The target is an NAD(P)-dependent dehydrogenase of the short-subunit alcohol dehydrogenase family, from bacteria; the sequence shown may be one domain of it.

Target: MDVLINSAGIAALAPAEELSLDAWNRTMAVNLSGTFFMSQAVGRHMLAAGRGKIINLASQAASVGLVEHAAYCASKAGVVGLTKVLATEWAGRGVTANCISPTVVLTDLGRKAWAGEKGEAAKREIPVGRFALPREVAGAALFLASGASDMINGADLVVDGGYTIR

Starting minibinder, the first template: MELPEKLTLNVKVEELGDVRVAIPEPEEDEDDDDVELNVSVLLRPDGIFFNLYVVGLPDLFVVRITLEEAKKGKFTVTKEELKVLD

In silico complex, binder last:
């Protein structure tokens, strides 16, 4: 069975009143348009085969307002929205679509971006008290890729240590 | 806008039991190519495929890789190795 994982995302951080048109457009093109066009192209093959699973990485930014993340938040909320449309239109033809919404993930980039007091302050806002590990996001993806998740469709699987429930 | 002659892709493979997930990572030095990318992974019974959306180009692209290539964490593809994803 084919499983598509759309995981890319860029963030151009700026105060909302200072975010350039170019930074907005690039963020929307990479994070949202890229996810949709890839889902569409691969989805046509999945529909023809009558089976497939799409897993879109969104973010805690899809459901809360993060300071200086206007384009990122908009793009990730858009990923959640488009995933629901794909899920609604395609499930009768054997293709499901779901999101994963992590908090900060400790990839090499994430460790660098959230080092120091900025990162410590962010961890204090997470009930579990730490950032997610790449393997914890991979675990959610493995579950959504498996037959055990066949009735999960149009969902957003949150992997954020409780950040967005409060 | 055109594909560069070479693209360098960063990737991290995460495994859990018998199942694998490859997660693309941003390149630390991206300014060499000056290309905005969205990299996705397509897992099939017969392989691992990296799918590329390149901002400004009308086509989507694909390259098949082995698990061993993915585990190196960084690999370079030439323009000729990329195929158009129909």
């Amino acid at each position: 069975m084919d499983v598509l994982i759309n995981s890319a995302g860029i963030a151009a951080l700026a105060p909302a009143e200072e975010l350039s048109l170019d930074a907005w457009n690039r963020t929307m093109a990479v994070n949202l348009s890229g996810t949709f066009f890839m889902s569409q192209a691969v989805g046509r093959h999945m529909l023809a085969a009558g089976r497939g699973k799409i897993i879109n990485l969104a973010s805690q930014a899809a459901s809360v307002g993060l300071v200086e993340h206007a384009a990122y938040c908009a793009s990730k909320a858009g990923v959640v929205g488009l995933t629901k449309v794909l899920a609604t239109e395609w499930a009768g033809r054997g293709v499901t679509a779901n999101c994963i919404s992590p908090t900060v993930v400790l990839t090499d980039l994430g460790r660098k971006a959230w080092a120091g007091e900025k990162g410590e302050a962010a961890k204090r806002e997470i009930p579990v008290g730490r950032f997610a590990l790449p393997r914890e996001v991979a675990g959610a993806a493995l579950f959504l890729a498996s037959g055990a998740s066949d009735m999960i469709n149009g969902a957003d699987l949150v992997v954020d240590g409780g950040y967005t429930i409060r | 806008m055109e594909l560069p002659e070479k693209l360098t892709l960063n990737v991290k493979v995460e495994e859990l039991g018998d199942v694998r997930v490859a997660i693309p990572e941003p390149e630390e030095d991206e300014d060499d190519d000056d290309v905005e990318l969205n990299v996705s992974v397509l897992l099939r019974p017969d392989g691992i495929f990296f799918n590329l959306y390149v901002v400004g180009l009308p086509d989507l692209f694909v390259v098949r890789i082995t698990l061993e290539e993915a585990k190196k964490g960084k690999f370079t593809v030439t323009k000729e190795e990329l195929k158009v994803l129909d």

All structures here are predicted, and the effects of the mutations are likewise computed from the modelled interfaces, not measured by experiment.

Begin with Asn38→Thr/Leu52→Lys. In the template, binder Asn38 sits on the third strand, against the target's Ala8 and Gly34, and its side chain hydrogen-bonds to the backbone of the target's Val30. Binder Leu52, on the fourth strand, only grazes the target's Met38. What does a smaller polar residue at 38, together with a positive charge at 52, do to the interface? The mutant is strongly disfavored by the calculation, and the template stays. Neither new side chain settles into a position the model is sure of. A likely factor is lysine's charge beside a nonpolar methionine, but the pair doesn't show which mutation costs more.

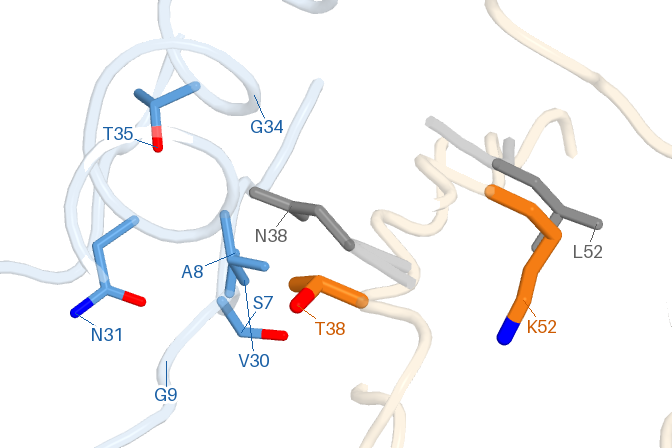
Asn38→Thr/Leu52→Lys near the target's Ala8, Val30 and Gly34, with the old side chains in gray, the new ones in orange and the target's residues in blue. Throughout, dashed lines are the polar contacts of just the one model drawn; the description keeps to bonds found in a majority of the models.

Next, Leu42→Met/Leu52→Ser. Binder Leu42, also on the third strand, touches the target's Leu4 and Val42; Leu52 is the same peripheral residue as before. Can methionine, also nonpolar but more flexible, stand in for leucine at 42 while serine sits at 52? Predicted affinity is lower, and the template is kept. Met42 still meets the target's Val42 but no longer Leu4, and Ser52 makes only slight contact with Met38. Nearby, binder Ser40 loses its hydrogen bond to the target's Asn6. Less nonpolar contact at 42 probably contributes, though the serine may too.

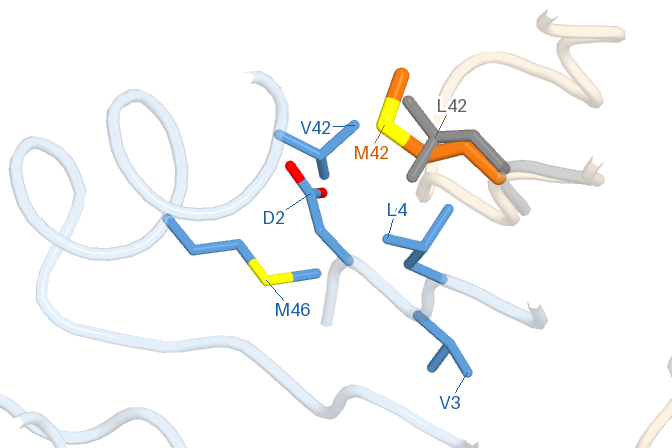
Leu42→Met beside the target's Leu4 and Val42.

Now take Leu16→Ile/Leu52→Glu. Binder Leu16, on the first strand, rests on the target's Leu142. Isoleucine has the same number of carbons, branched differently, while glutamate brings a negative charge to 52. How much does the interface notice? A great deal: the calculation strongly disfavors this mutant, and the template remains. The model places neither new side chain with confidence, so the contacts don't explain the result. A charge near the target's Met38 is again a plausible burden, but the isoleucine can't be cleared.

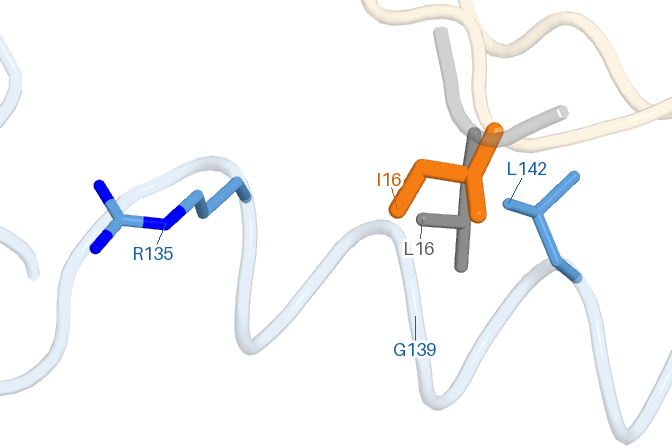
Leu16→Ile, laid onto the earlier design's pose, near the target's Leu142 and Gly139.

In Leu37→Phe/Tyr53→Thr, one aromatic ring arrives and another leaves. Binder Leu37 lightly touches the target's Val30, whereas Tyr53, on the fourth strand, lies against Gly34 and Phe37. Does the exchange balance? Not by this calculation, which disfavors the mutant; the template carries on. Phe37 finds no steady partner on the target, and Thr53 reaches Met38 but not Gly34 or Phe37. Threonine is much smaller than tyrosine and has no ring, which probably explains the lost contacts at 53. Contacts also shift at the first two strands, so the cause may not be purely local.

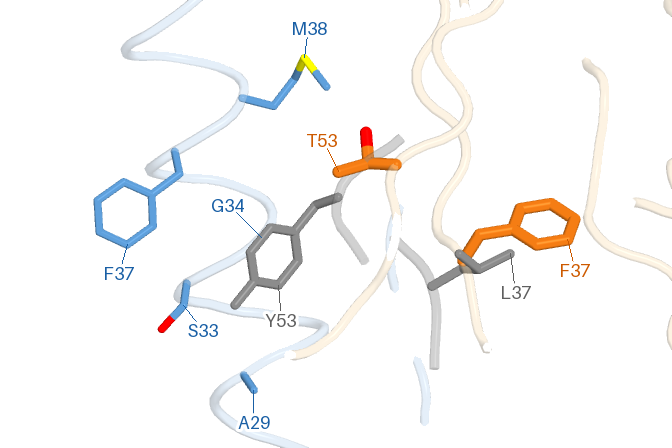
Leu37→Phe/Tyr53→Thr around the target's Gly34, Phe37 and Met38.

Consider Glu36→Trp/Pro45→Gln, at two loop positions. Binder Glu36 forms a salt bridge with the target's Arg26, and Pro45 rests on the target's Met1. What is the price of giving up that charge pair for a large aromatic ring? Predicted affinity is about the same, so the template is not replaced. Trp36 loses the salt bridge but touches the target's Ile10 and Arg26, while Gln45 keeps only a faint contact with Met1. Perhaps the broad tryptophan surface makes up for the missing charge.

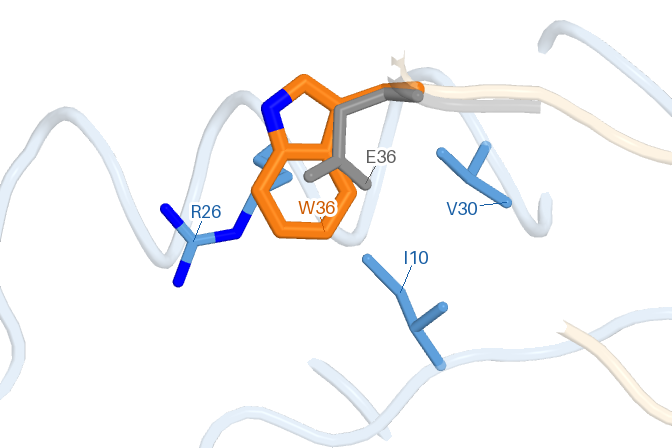
Glu36→Trp beside the target's Ile10 and Arg26.

The mutant Asn38→Ile/Leu42→Ala returns to the third strand. Asn38 has its contacts with the target's Ala8 and Gly34 and its bond to the backbone of Val30; Leu42 covers Leu4 and Val42. Would a nonpolar residue at 38 make up for a smaller one at 42? The answer is a large drop in predicted affinity, and the template holds. Ile38 touches the target's Gly34 and Met38 but loses Ala8 and the hydrogen bond. Ala42 has only slight contact with Val3 and Leu4, probably because its side chain is so small. The two effects cannot be separated.

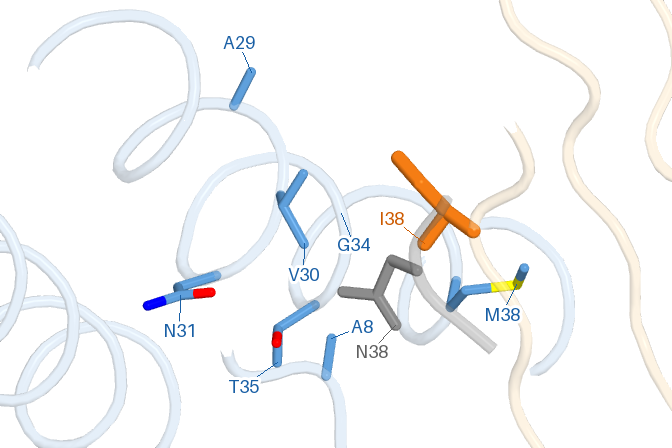
Asn38→Ile near the target's Ala8, Gly34 and Met38.

With Arg44→Lys/Tyr53→Gln, one mutation keeps its charge and the other removes a ring. Binder Arg44 pairs with the target's Asp2; Tyr53 lies against Gly34 and Phe37. Which matters more, the kept charge or the changed shape? Taken together, the mutations are disfavored, and the template stands. Lys44 preserves both the contact and the salt bridge with Asp2. Gln53 touches Gly34 and Met38 but not Phe37. The loss of the aromatic ring is therefore the likelier cause, though this pair alone doesn't prove it.

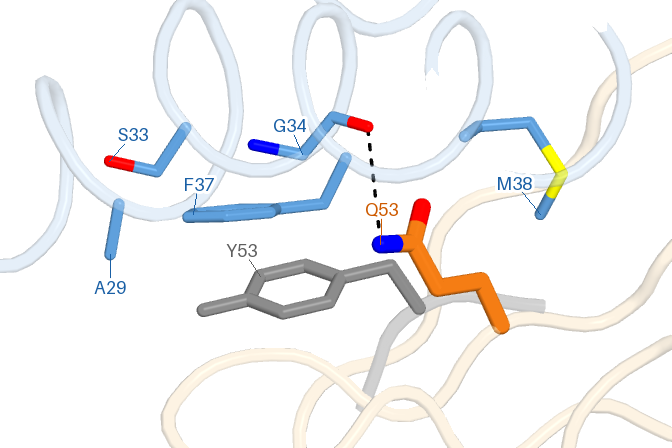
Tyr53→Gln around the target's Gly34, Phe37 and Met38.

What about Leu37→Ile/Leu43→Phe? Binder Leu37 has its light contact with the target's Val30. Leu43 touches the target's Val3, and its backbone also bonds to the backbone of Val3, strand to strand. Does a bulkier ring at 43 upset that arrangement? The calculation sees essentially no change, so the template is retained. Ile37 touches Val30 as lightly as before. Phe43 keeps the backbone bond and moves its side-chain contact to the target's Ile5, another nonpolar neighbor, which may be why little is lost.

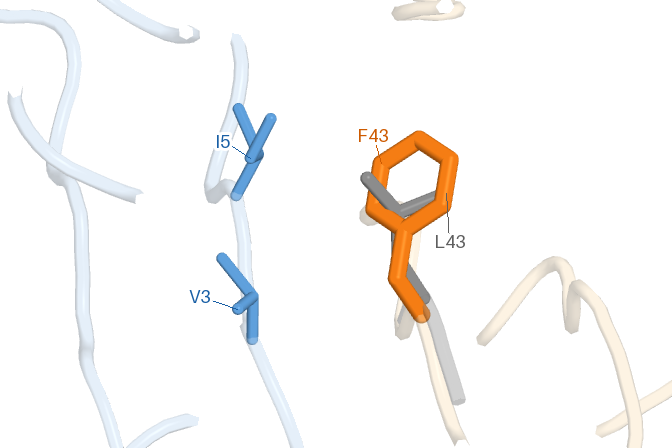
Leu43→Phe between the target's Val3 and Ile5.

Glu36→Asp/Leu43→Ile changes the same two regions more gently. Glu36 is salt-bridged to the target's Arg26, and Leu43 is bonded through its backbone to Val3, which its side chain also touches. Can such small changes register at all? They can: the mutant is favored by the calculation and becomes the new template. Asp36 keeps the salt bridge and adds contact with the target's Val30. Ile43 keeps the backbone bond but loses the side-chain contact with Val3. The retained charge pair fits the result, but the gain belongs to the pair of mutations, not to either one.

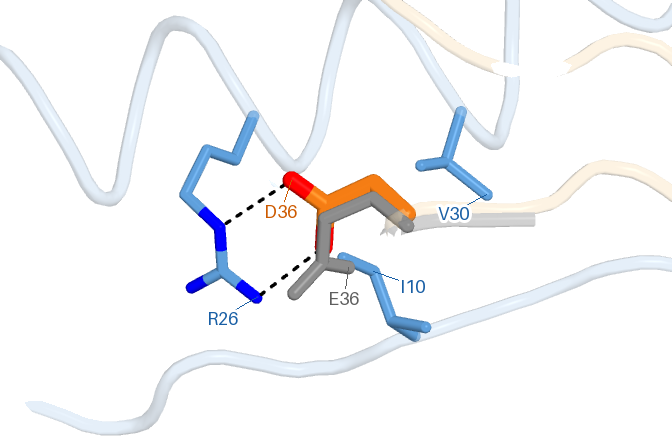
Glu36→Asp beside the target's Arg26 and Val30.

On this new template comes Pro24→Ala/Asn38→Met. The backbone of binder Pro24, on the second strand, hydrogen-bonds to the target's Ser7. Asn38 still touches Ala8 and Gly34 and bonds to the backbone of Val30. What follows when methionine, which cannot make that side-chain bond, takes over at 38? Predicted affinity is higher, and this mutant becomes the template in turn. Met38 touches the target's Asn6, Ala8, Gly34 and Met38, while Ala24 makes only slight contact with Ser7. A long, nonpolar side chain probably suits the largely nonpolar surroundings of position 38, although alanine's share is unknown.

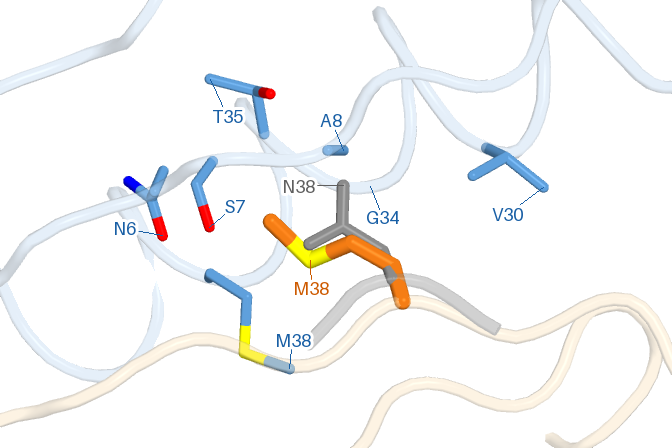
Asn38→Met among the target's Ala8, Gly34 and Met38.

Then Tyr53→Phe/Asp86→Gln. Binder Tyr53 lies against the target's Gly34 and Phe37, and Asp86, at the chain's end, just reaches His45. Is tyrosine's hydroxyl needed, or only its ring? Predicted affinity is about level with the template's, which is kept. Phe53 touches Ser33, Gly34 and Phe37, and the backbone of Gln86 gains a hydrogen bond to His45. The ring alone seems to serve at 53, even as a few contacts elsewhere are lost.

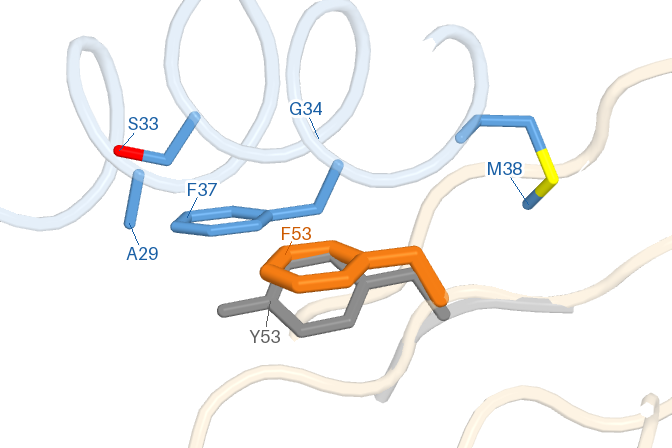
Tyr53→Phe near the target's Ser33, Gly34 and Phe37.

Tyr53→Phe appears again in Leu7→Ile/Tyr53→Phe. Binder Leu7, on the first strand, has no steady contact with the target; Tyr53 has the same two partners. Does the new companion alter the picture? The calculation neither favors nor disfavors the mutant, so the template remains. Ile7 is as detached as leucine was, and Phe53 touches Gly34 but not Phe37. Keeping an aromatic ring at 53 again appears to be enough.

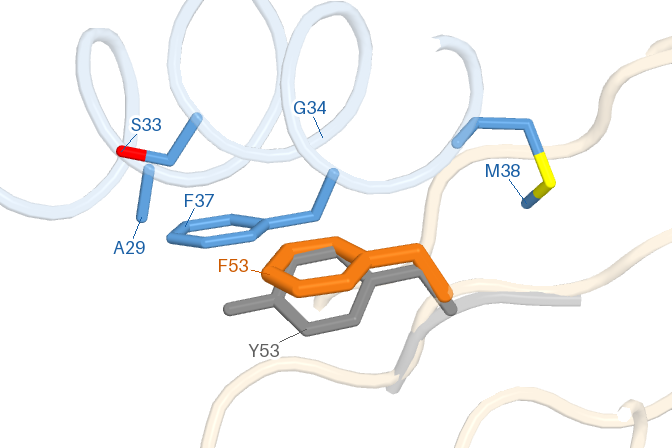
Tyr53→Phe beside the target's Gly34 and Phe37.

A charge reversal accompanies it in Lys12→Glu/Tyr53→Phe. Binder Lys12, on the first strand, brushes the target's Pro134, and Tyr53 rests on Gly34 and Phe37. What does swapping a positive charge for a negative one do here? Predicted affinity hardly moves, and the template persists. Glu12 touches Pro134 and Arg135, while Phe53 keeps both of tyrosine's partners. Glutamate's charge is opposite to that of Arg135, but no salt bridge appears in the model, and no gain does either.

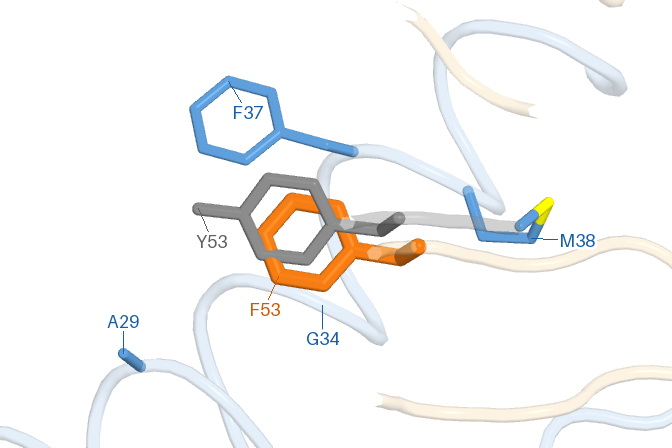
Tyr53→Phe against the target's Gly34 and Phe37.

Leu42→Trp/Ile43→Tyr places two large aromatics side by side. In the template, binder Leu42 touches the target's Asp2, Leu4 and Val42, and Ile43 bonds through its backbone to Val3. Does more side chain mean a better interface? The mutant is disfavored, and the template is unchanged. Trp42 does hydrogen-bond to Asp2 and touch Val42 and His45, but it leaves Leu4; Tyr43 keeps the backbone bond and touches Val3 and Ile5. Meanwhile binder Val19 loses Ala145 and Ser146. The added bulk may disturb neighboring contacts, though the model doesn't say which ring is responsible.

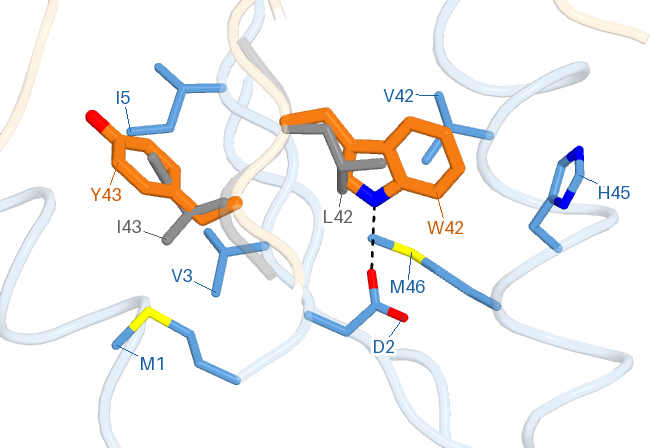
Leu42→Trp/Ile43→Tyr near the target's Asp2, Val3 and Val42.

Glu15→Gln/Asp34→Glu is a quieter pair. Binder Glu15 grazes the target's Leu142, and Asp34, in a loop, grazes Arg26. Do a lost charge at one position and a longer acid at the other make themselves felt? Predicted affinity is practically unaltered, leaving the template in place. Both new side chains touch the same target residues just as lightly, which fits the flat result.

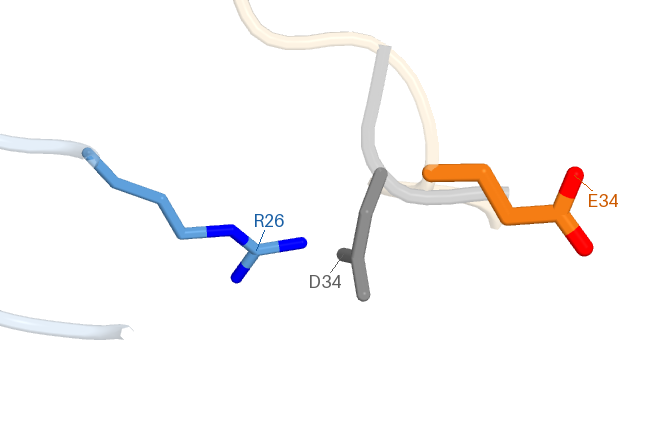
Asp34→Glu near the target's Arg26.

Glu15→Gln comes back in Glu15→Gln/Leu60→Tyr. Glu15 has its slight contact with Leu142, while binder Leu60, in a loop, touches the target's Phe37 and Met38. Can an aromatic ring take leucine's place at 60? Predicted affinity is lower, and the template stays. Tyr60 touches Phe37 and Ala41 but gives up Met38, and binder Leu85 loses Ala41. Since Glu15→Gln is part of the neutral pair just seen, suspicion falls on the tyrosine, perhaps because it is larger and more polar than leucine.

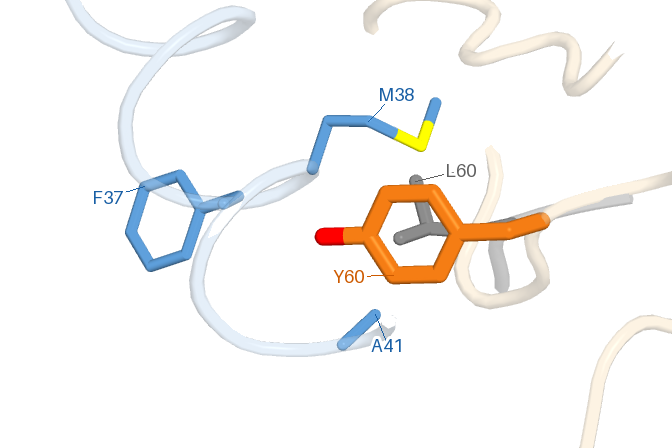
Leu60→Tyr around the target's Phe37, Met38 and Ala41.

In Val19→Ser/Ala24→Tyr, both mutations are on the second strand. Binder Val19 touches the target's Leu142, Ala145 and Ser146, and Ala24 lightly meets Ser7. What happens when the first shrinks and turns polar while the second grows? The calculation disfavors the mutant, so the template stands. Ser19 keeps only Leu142, whereas the backbone of Tyr24 gains a hydrogen bond to Ser7. Serine's smaller, polar side chain probably covers this nonpolar patch less well, but the tyrosine may share the blame.

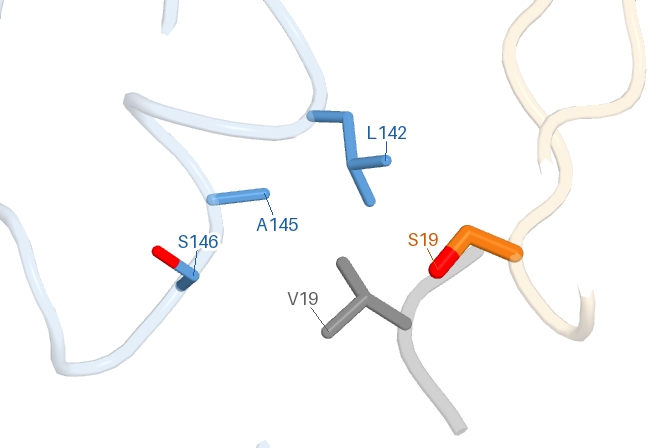
Val19→Ser beside the target's Leu142, Ala145 and Ser146.

The best design is therefore the template carrying Pro24→Ala, Glu36→Asp, Asn38→Met and Leu43→Ile, and its predicted affinity is far higher than the starting design's.

Best design: MELPEKLTLNVKVEELGDVRVAIAEPEEDEDDDDVDLMVSVLIRPDGIFFNLYVVGLPDLFVVRITLEEAKKGKFTVTKEELKVLD

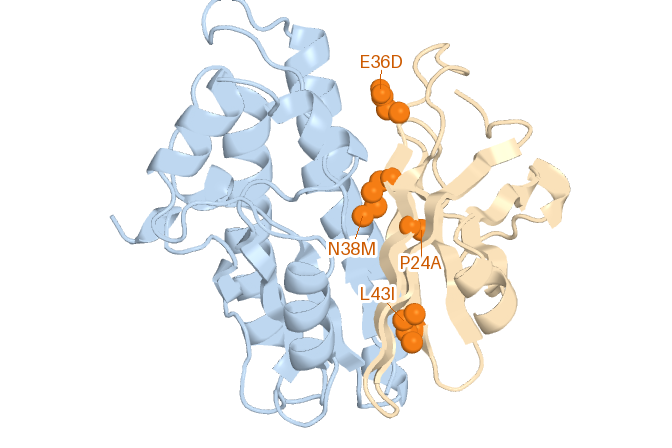
The whole complex, with the target in pale blue, the binder in pale orange and the side chains that differ from the start as orange spheres.

What does this target want from a binder? The predictions favor a mostly nonpolar face with a few charges at its edges. On the third strand, position 38 does best with methionine, long and nonpolar; threonine and isoleucine both appear in strongly disfavored pairs. Position 42 favors leucine, since methionine, alanine and tryptophan all come in disfavored pairs. At 43, isoleucine belongs to a favored pair, phenylalanine to a neutral one and tyrosine to a disfavored one, while the backbone bond to the target's Val3 persists throughout.

Position 53 calls for an aromatic ring: phenylalanine matches tyrosine repeatedly, while threonine and glutamine accompany losses. Leucine looks best kept at 16 and 60, and valine at 19, each judged from a single paired test. Leucine is also the cautious choice at 52, where lysine, serine and glutamate all sit in disfavored pairs.

For charge, an acid at 36 suits the target's Arg26, with aspartate in the favored pair, yet tryptophan's neutral result shows that the salt bridge is not indispensable. A positive residue at 44 can pair with the target's Asp2. What to avoid, then, is charge near the target's Met38, small or polar replacements where the binder covers nonpolar residues, and the assumption that a larger side chain or an extra hydrogen bond must raise predicted affinity.